User: The target, an archaeal MoaD family protein from Methanosarcinaceae, is: MANVKVKLFANLREIAQTSSLSLTGDSVKEVLLSLTEQYPALKELVFEAGTDAKLCGYINVFLNGNNIKHMEGLETVLSDDDELGIFPPVSGG
The starting nanobody is: QVQLVESGGGLVQAGGSLRLSCAASGSVSSSDDMGWYRQAPGKQRELVAAITSSEITYYADSVKGRFTISRDNAKNTVYLQMNSLKPGDTAVYYCNLQQNRGESLPDYWGQGTQVTVSS

Co-folded model of the target and the binder:
């Protein structure tokens, strides 16, 4: 399992009361599941309602600055010292 | 408190370039993260680019390769160089600053600067 830094942006930081944390997992999905289990209020912002198999359509997840939708999505394999950046949709103001 | 002032917006023809600046003042630090978001009429505000205190950069797919974010920590200023502009880039661009210290982890937004790209 890889040790990964998760960086939260915008209102995700307020919800989690932190801007970053370390999590472990072999894939983006495993790390995001651990994140949303630790911070349940993030679950509906990260995953589509009623499932943990599909990202919410407005969330952007980056692996080392590259959006995972151009990789293997949730199945993207992680390595030690990888950084996931998570950007939520933002409403005006 | 933090104040953000954007500048550099305007009207430009497709294929042209603009450079946005955002000067931060008040209780700011080189440890803050900064970025640019945009909002077109009838759409949600979306990420354009972000740059962390360690200068790791993030770009929306629609701008990657065309836009470059940078920062000058001595001036507490973030820049967005926008090249090869397209009509779809038309939006109000907002500067963002996120503090990663203190108990509230606040973020701040500028008033926005209009970018209009004509064909």
């Amino acid at each position: 399992m890889a040790n990964v830094k998760v960086k939260l942006f915008a209102n995700l930081r307020e919800i989690a009361q932190t801007s970053s944390l370390s999590l472990t997992g072999d894939s983006v999905k495993e790390v995001l599941l651990s994140l949303t289990e630790q911070y349940p209020a993030l679950k509906e912002l990260v995953f589509e309602a009623g499932t943990d198999a599909k990202l919410c359509g407005y969330i952007n997840v980056f692996l080392n600055g590259n959006n995972i939708k151009h990789m293997e999505g949730l199945e993207t394999v992680l390595s030690d010292d990888d950084e996931l950046g998570i950007f939520p949709p933002v409403s005006g103001g | 408190q933090v104040q953000l002032v954007e500048s550099g917006g305007g009207l430009v023809q497709a294929g042209g370039s603009l450079r946005l600046s955002c000067a931060a003042s008040g209780s700011v630090s080189s440890s803050d993260d900064m970025g640019w978001y945009r909002q077109a009429p009838g759409k949600q505000r979306e990420l354009v680019a972000a740059i962390t205190s360690s200068e790791i950069t993030y770009y929306a797919d629609s701008v990657k390769g065309r836009f470059t974010i940078s920062r000058d920590n001595a001036k507490n200023t973030v820049y967005l160089q926008m090249n090869s502009l397209k009509p779809g880039d038309t939006a109000v661009y907002y500067c963002n600053l996120q503090q990663n210290r203190g108990e509230s982890l606040p973020d701040y937004w500028g008033q926005g600067t209009q970018v209009t790209v004509s064909s």

Where do they meet?

Reply: The nanobody covers target strands bearing Lys7, Phe9, Phe62, Glu83, Gly85 and Phe87, a helix bearing Arg13, and neighbouring loops. Numbering runs sequentially along each chain, without an antibody scheme. All structures here, and all gains, losses and ties, are computed rather than measured. Each mutant is compared with the parent, the best design so far.

User: What does N100Q + L105E do in the binder's CDR3?

Reply: Computed binding is about unchanged, so the parent stays. Gln100 hydrogen-bonds to target Ser19, which Asn100 simply rests against. Glu105 keeps the backbone hydrogen bond to target Arg13 but loses leucine's packing on Arg13, Gln17 and Thr18. A gain and a loss may be cancelling.

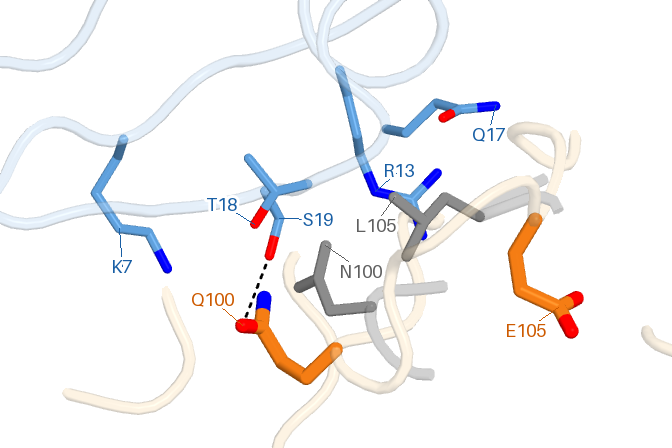
L105E and N100Q near target Arg13, Gln17, Thr18 and Ser19, with old side chains gray, new ones orange and target residues blue. Throughout, dashed lines are the polar contacts of just the one model drawn; a bond that most other predictions lack is treated as absent in the text.

User: And Y59G in CDR2 + Q98K in CDR3?

Reply: Predicted binding is weaker, and the mutant is dropped. In the parent, Tyr59 grazes target Phe62, while Gln98 lies against target Phe9 and Arg13 and hydrogen-bonds to the Ala10 backbone. The mutant cannot be placed reliably, so any explanation is tentative: lysine might repel Arg13, or glycine might loosen CDR2.

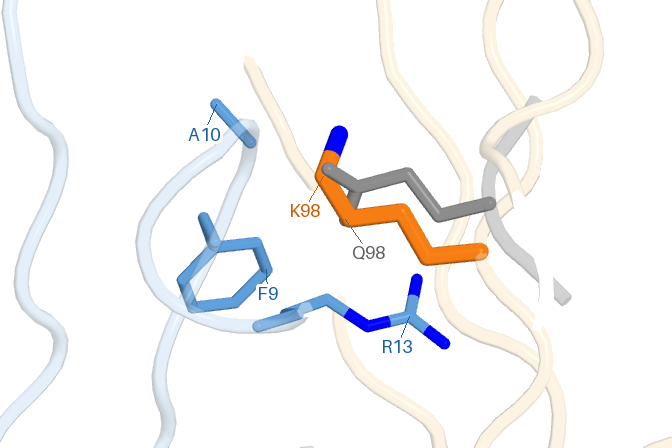
Q98K beside target Phe9, Ala10 and Arg13.

User: What about I56R + T57I + Y59F, all in CDR2?

Reply: The modelled interaction gets stronger, and this becomes the parent. Ile56 hardly reaches target Glu83, whereas the longer, positive Arg56 forms a salt bridge with it and packs against target Asn64. Binder Thr52 also gains contact with target Phe9. Positions 57 and 59 remain marginal, making arginine the likeliest contributor, though it is not tested alone.

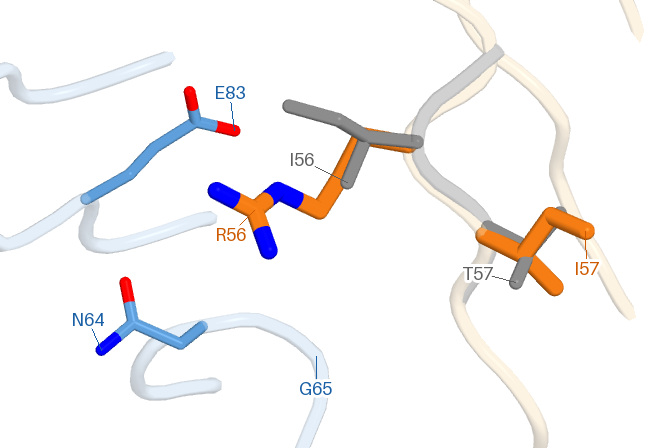
I56R and T57I with target Asn64, Gly65 and Glu83.

User: How does N100D + E103D fare in CDR3?

Reply: Computed binding goes up, and both edits are carried forward. Asp100 adds a hydrogen bond to target Ser19, a carboxylate being a good partner for a hydroxyl. Position 103 has no lasting contact either way. Binder Thr52 also meets target Lys7, and binder Pro106 gains a backbone hydrogen bond to target Arg13, so the benefit may be partly indirect.

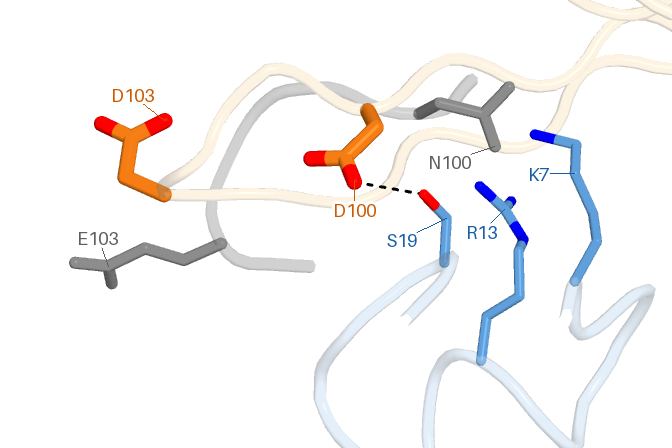
N100D and E103D with target Lys7, Arg13 and Ser19.

User: What happens with D100S + L105K in the same loop?

Reply: The predicted effect is negative, so the parent stays. The short Ser100 loses the hydrogen bond to target Ser19. Lys105 gives up leucine's packing on target Arg13, Gln17 and Thr18, and brings a positive charge near that arginine. Either edit could be responsible.

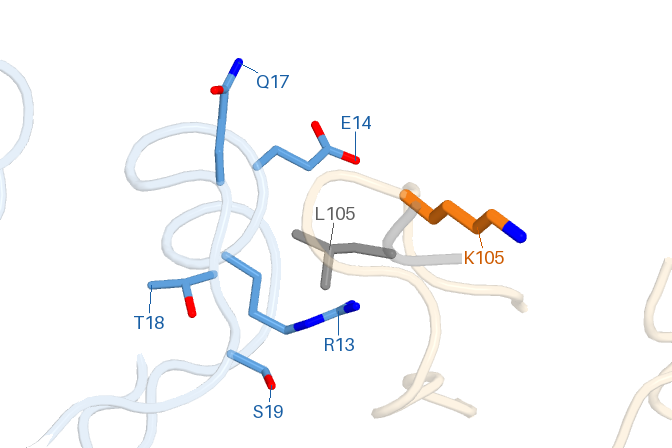
L105K beside target Arg13, Glu14, Gln17, Thr18 and Ser19.

User: And I57R + F59T in CDR2?

Reply: The pair is predicted to be tolerated, with no clear gain, and is not kept. Before and after, position 57 only brushes target Gly65, and position 59 target Phe62. Such peripheral positions seem to accept very different chemistry.

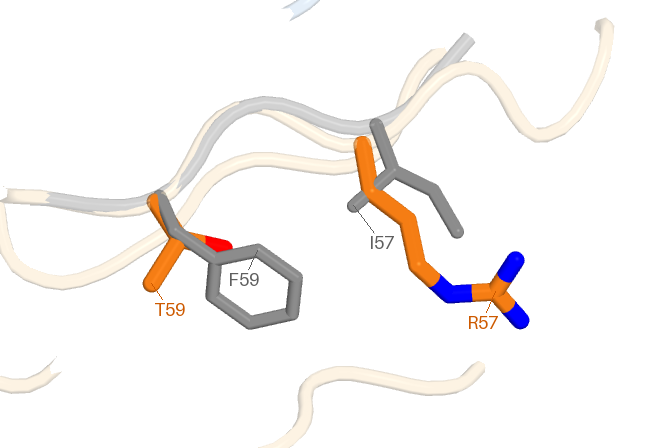
I57R and F59T, with no target residue near enough to draw.

User: What about T52E + R56L + Y58W in CDR2?

Reply: Predicted binding is much weaker, and the parent stands. Glu52 forms a salt bridge with target Lys7, but loses threonine's contact with Phe9 and sits near the like-charged Glu83. Leu56 cannot pair with that glutamate as arginine does. Tyr58 lies across target Phe9, Phe62, Gly65, Gly85 and Phe87, and the bulkier tryptophan misses Gly85. Repulsion and poorer fit may both contribute.

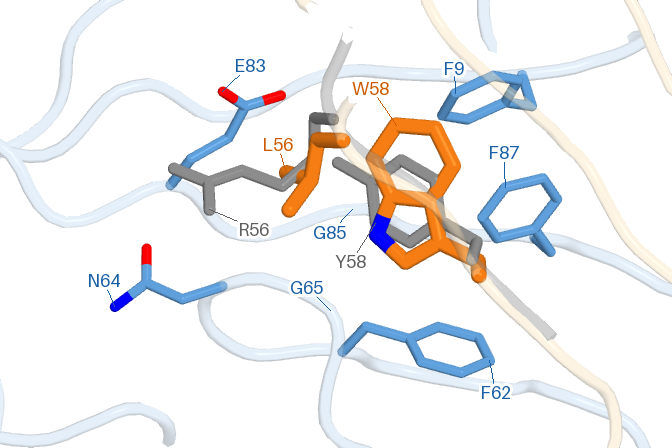
Y58W and R56L with target Phe9, Phe62, Asn64, Gly65, Glu83, Gly85 and Phe87.

User: What does Y58M do alone?

Reply: Computed binding goes down, so tyrosine stays. Met58 still reaches target Phe62, Gly65 and Phe87, but not Phe9 or Gly85. Glycines leave room for a flat ring to lie close to the target's backbone, and a flexible chain probably covers that surface less well.

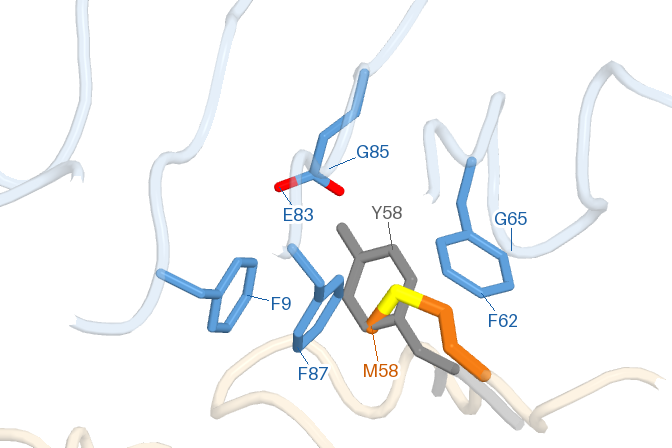
Y58M against target Phe9, Phe62, Gly65, Glu83, Gly85 and Phe87.

User: And Y58I + F59W?

Reply: The modelled interaction gets much weaker, and neither edit is kept. Of tyrosine's partners, the branched Ile58 retains only target Phe62 and Phe87, while Trp59 stays at the fringe. Binder Ala50 also loses touch with Phe87. Hydrophobicity alone seems insufficient at position 58.

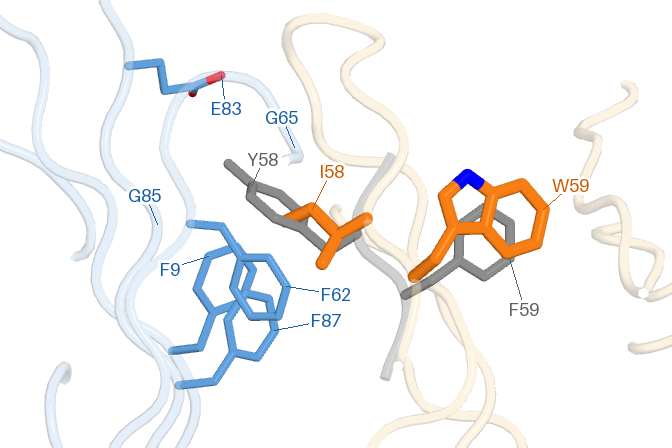
Y58I and F59W with target Phe9, Phe62, Gly65, Glu83, Gly85 and Phe87.

User: How about R56H + Y58L in CDR2, combined with L105I in CDR3?

Reply: This is predicted to be damaging, so the parent remains. His56 touches target Asn64 and Glu83 without a salt bridge, and Leu58 loses target Phe9, Gly65 and Gly85. Ile105 preserves leucine's contacts and adds target Ser19, which suggests the cost lies in CDR2.

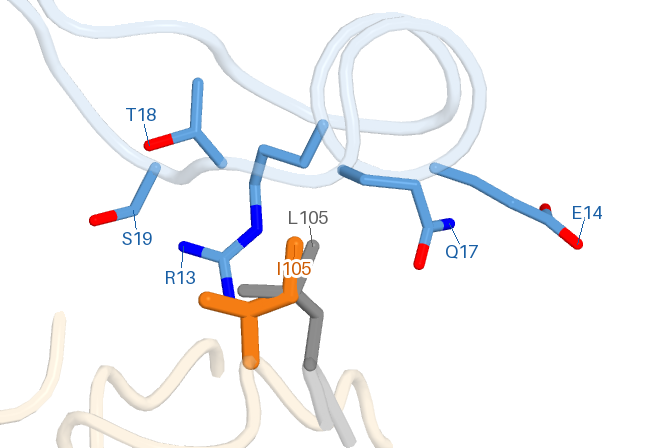
L105I beside target Arg13, Glu14, Gln17, Thr18 and Ser19.

User: What does A50F do in CDR2?

Reply: Predicted binding is much stronger, and this is the new parent. Ala50 touches only target Phe87, whereas Phe50 reaches Phe9 as well. The ring probably fills space beside these aromatic residues, burying more nonpolar surface. The gain comes even though binder Pro106 and Asp107 lose their hydrogen bond and salt bridge, respectively, to target Arg13.

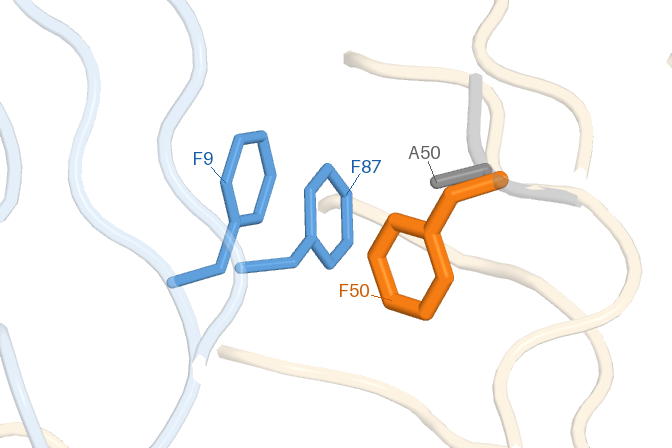
A50F against target Phe9 and Phe87.

User: And F50P at that position?

Reply: Computed binding goes down sharply, so Phe50 stays. Pro50 touches target Phe87 but falls short of Phe9. Proline also lacks a backbone NH and may disturb the binder's local structure.

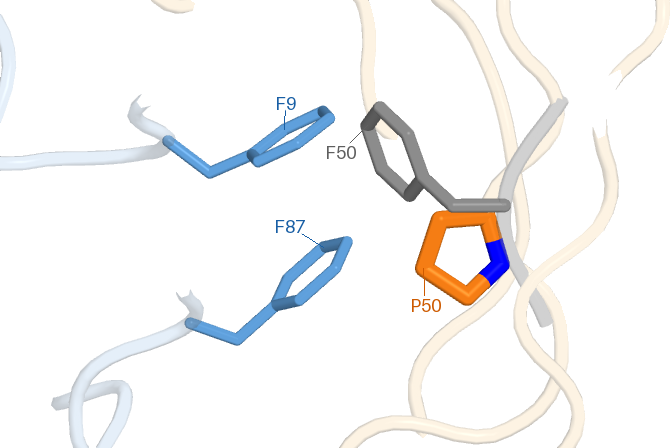
F50P against target Phe9 and Phe87.

User: What about F50V + T52A + R56K in CDR2?

Reply: The predicted effect is negative, and the mutant is set aside. Val50 loses target Phe9, and Ala52 now only skims it. Lys56, though positive, makes neither arginine's salt bridge to target Glu83 nor its hydrogen bond to the Asn64 backbone. Thinner cover over Phe9 is a plausible cause, but the edits are not separated.

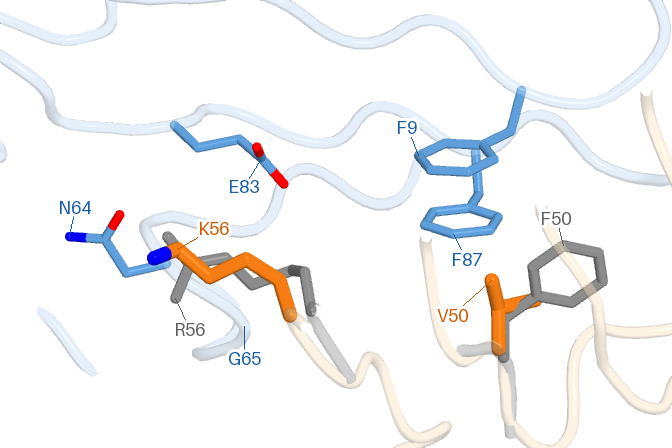
R56K and F50V with target Phe9, Asn64, Gly65, Glu83 and Phe87.

User: And F50M + R56Q in CDR2, combined with D107G in CDR3?

Reply: Predicted binding is about level, so the parent is retained. Met50 is long enough to reach both target Phe9 and Phe87. Gln56 keeps the hydrogen bond to the target's Asn64 backbone but loses the salt bridge to Glu83, which hydrogen-bonds to binder Tyr58 instead. Position 107 hardly meets target Arg13 either way. Reach may matter more than aromaticity at 50, and the salt bridge looks dispensable in this combination.

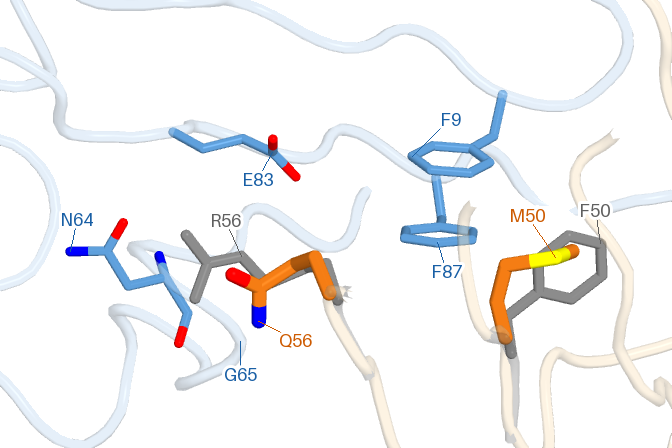
R56Q and F50M with target Phe9, Asn64, Gly65, Glu83 and Phe87.

User: What does S31D in CDR1 + D107S in CDR3 do?

Reply: The predicted effect is neutral, and the parent stays. Neither residue at 31 engages the target consistently, and Ser107, like Asp107, only grazes target Arg13. There is apparently little here to disturb.

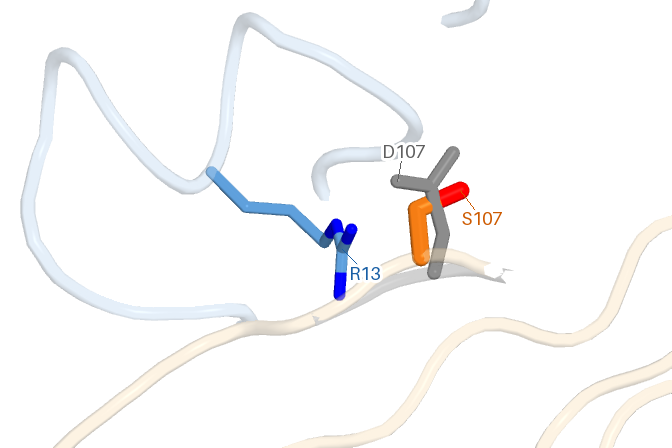
D107S near target Arg13.

User: How does Y58N in CDR2 fare alongside Q98E + D107G in CDR3?

Reply: The modelled interaction gets far weaker, so all are discarded. The small, polar Asn58 loses target Phe9, Gly65 and Gly85. Glu98 gains a salt bridge to target Arg13 but loses glutamine's hydrogen bond to the Ala10 backbone, and binder Leu105 loses its backbone bond to Arg13. Gly107 makes no stable contact and was tolerated earlier, pointing to 58, 98 or both.

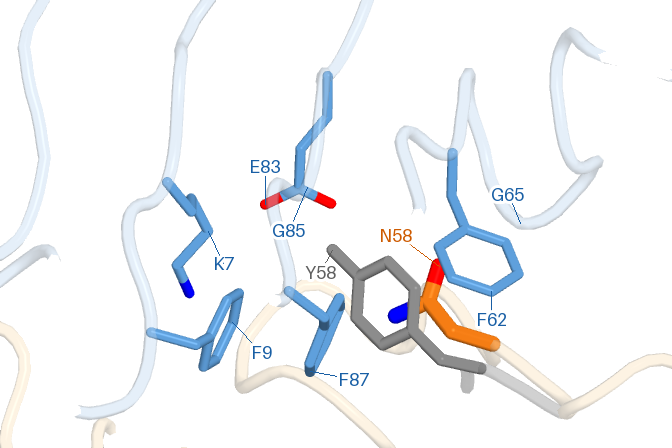
Y58N with target Lys7, Phe9, Phe62, Gly65, Glu83, Gly85 and Phe87.

User: And F59T in CDR2 + D100Y in CDR3?

Reply: Computed binding goes down, leaving the parent in place. Asp100 hydrogen-bonds to target Ser19, including its backbone, whereas the bulky Tyr100 merely brushes Gln17, Thr18 and Ser19. Thr59 remains peripheral and was tolerated before, so the lost hydrogen bonds are the likelier cause.

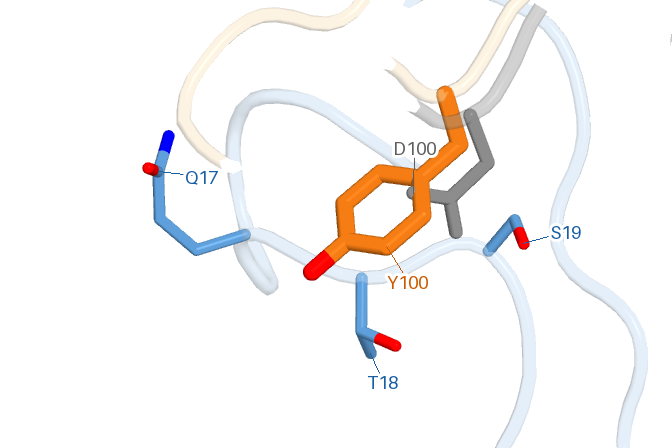
D100Y beside target Gln17, Thr18 and Ser19.

User: What about L105S in CDR3?

Reply: It is predicted to be highly damaging, and leucine stays. Ser105 keeps the backbone hydrogen bond to target Arg13 but loses the packing on Arg13, Glu14, Gln17 and Thr18. Leucine probably shields the nonpolar parts of those side chains. Packing cannot be the whole explanation, since Glu105 also lost it and was tolerated alongside N100Q in an earlier parent, perhaps helped by its charge near Arg13.

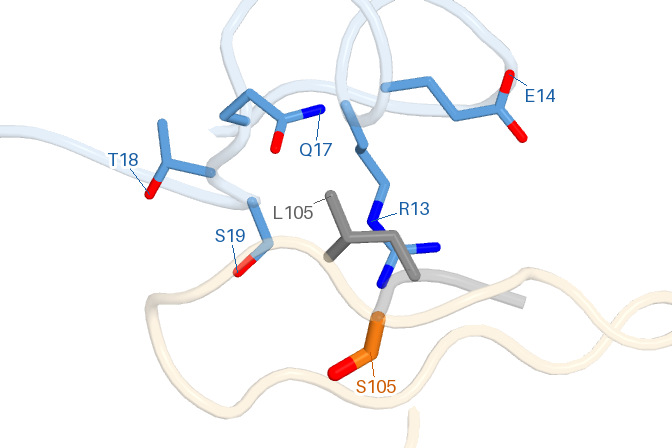
L105S beside target Arg13, Glu14, Gln17, Thr18 and Ser19.

User: Which design is best overall?

Reply: The one carrying A50F + I56R + T57I + Y59F + N100D + E103D, with a confidently modelled interface and much stronger predicted binding than the start: QVQLVESGGGLVQAGGSLRLSCAASGSVSSSDDMGWYRQAPGKQRELVAFITSSERIYFADSVKGRFTISRDNAKNTVYLQMNSLKPGDTAVYYCNLQQDRGDSLPDYWGQGTQVTVSS

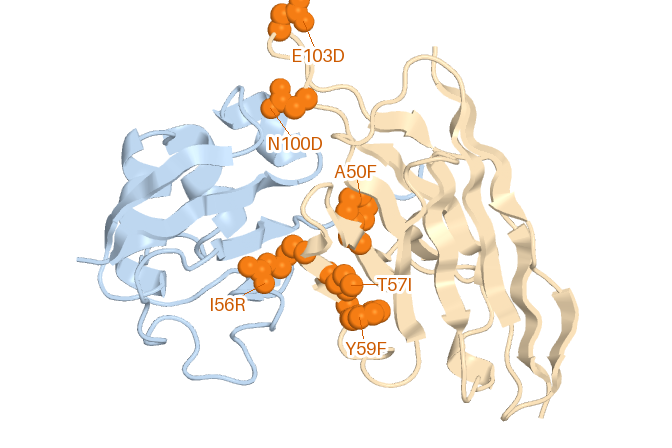
The final complex, target pale blue and binder pale orange, with side chains that differ from the start as orange spheres.

User: What does this target want from a binder?

Reply: The predictions chiefly favor covering its aromatic patch. That means phenylalanine, or perhaps methionine, at binder position 50 to span target Phe9 and Phe87, and tyrosine at 58 to lie over those rings, Phe62 and the nearby glycines.

Around that patch, they favor arginine or possibly glutamine at binder position 56 for target Asn64, glutamine at 98 for Ala10 and Arg13, aspartate at 100 for Ser19, and leucine at 105 against the Arg13 helix. Unedited contacts, whose importance is untested, include binder Asp33 with target Lys7, binder Asp61 with target Lys69, and framework packing on target Val90. Binder positions 31, 57, 59 and 107 appear permissive.

The predictions argue against short side chains at 50, replacing Tyr58, and serine at 105. Less certainly, they disfavor lysine near target Arg13, an acid near target Glu83, and residues at 100 that give up the hydrogen bonding to target Ser19.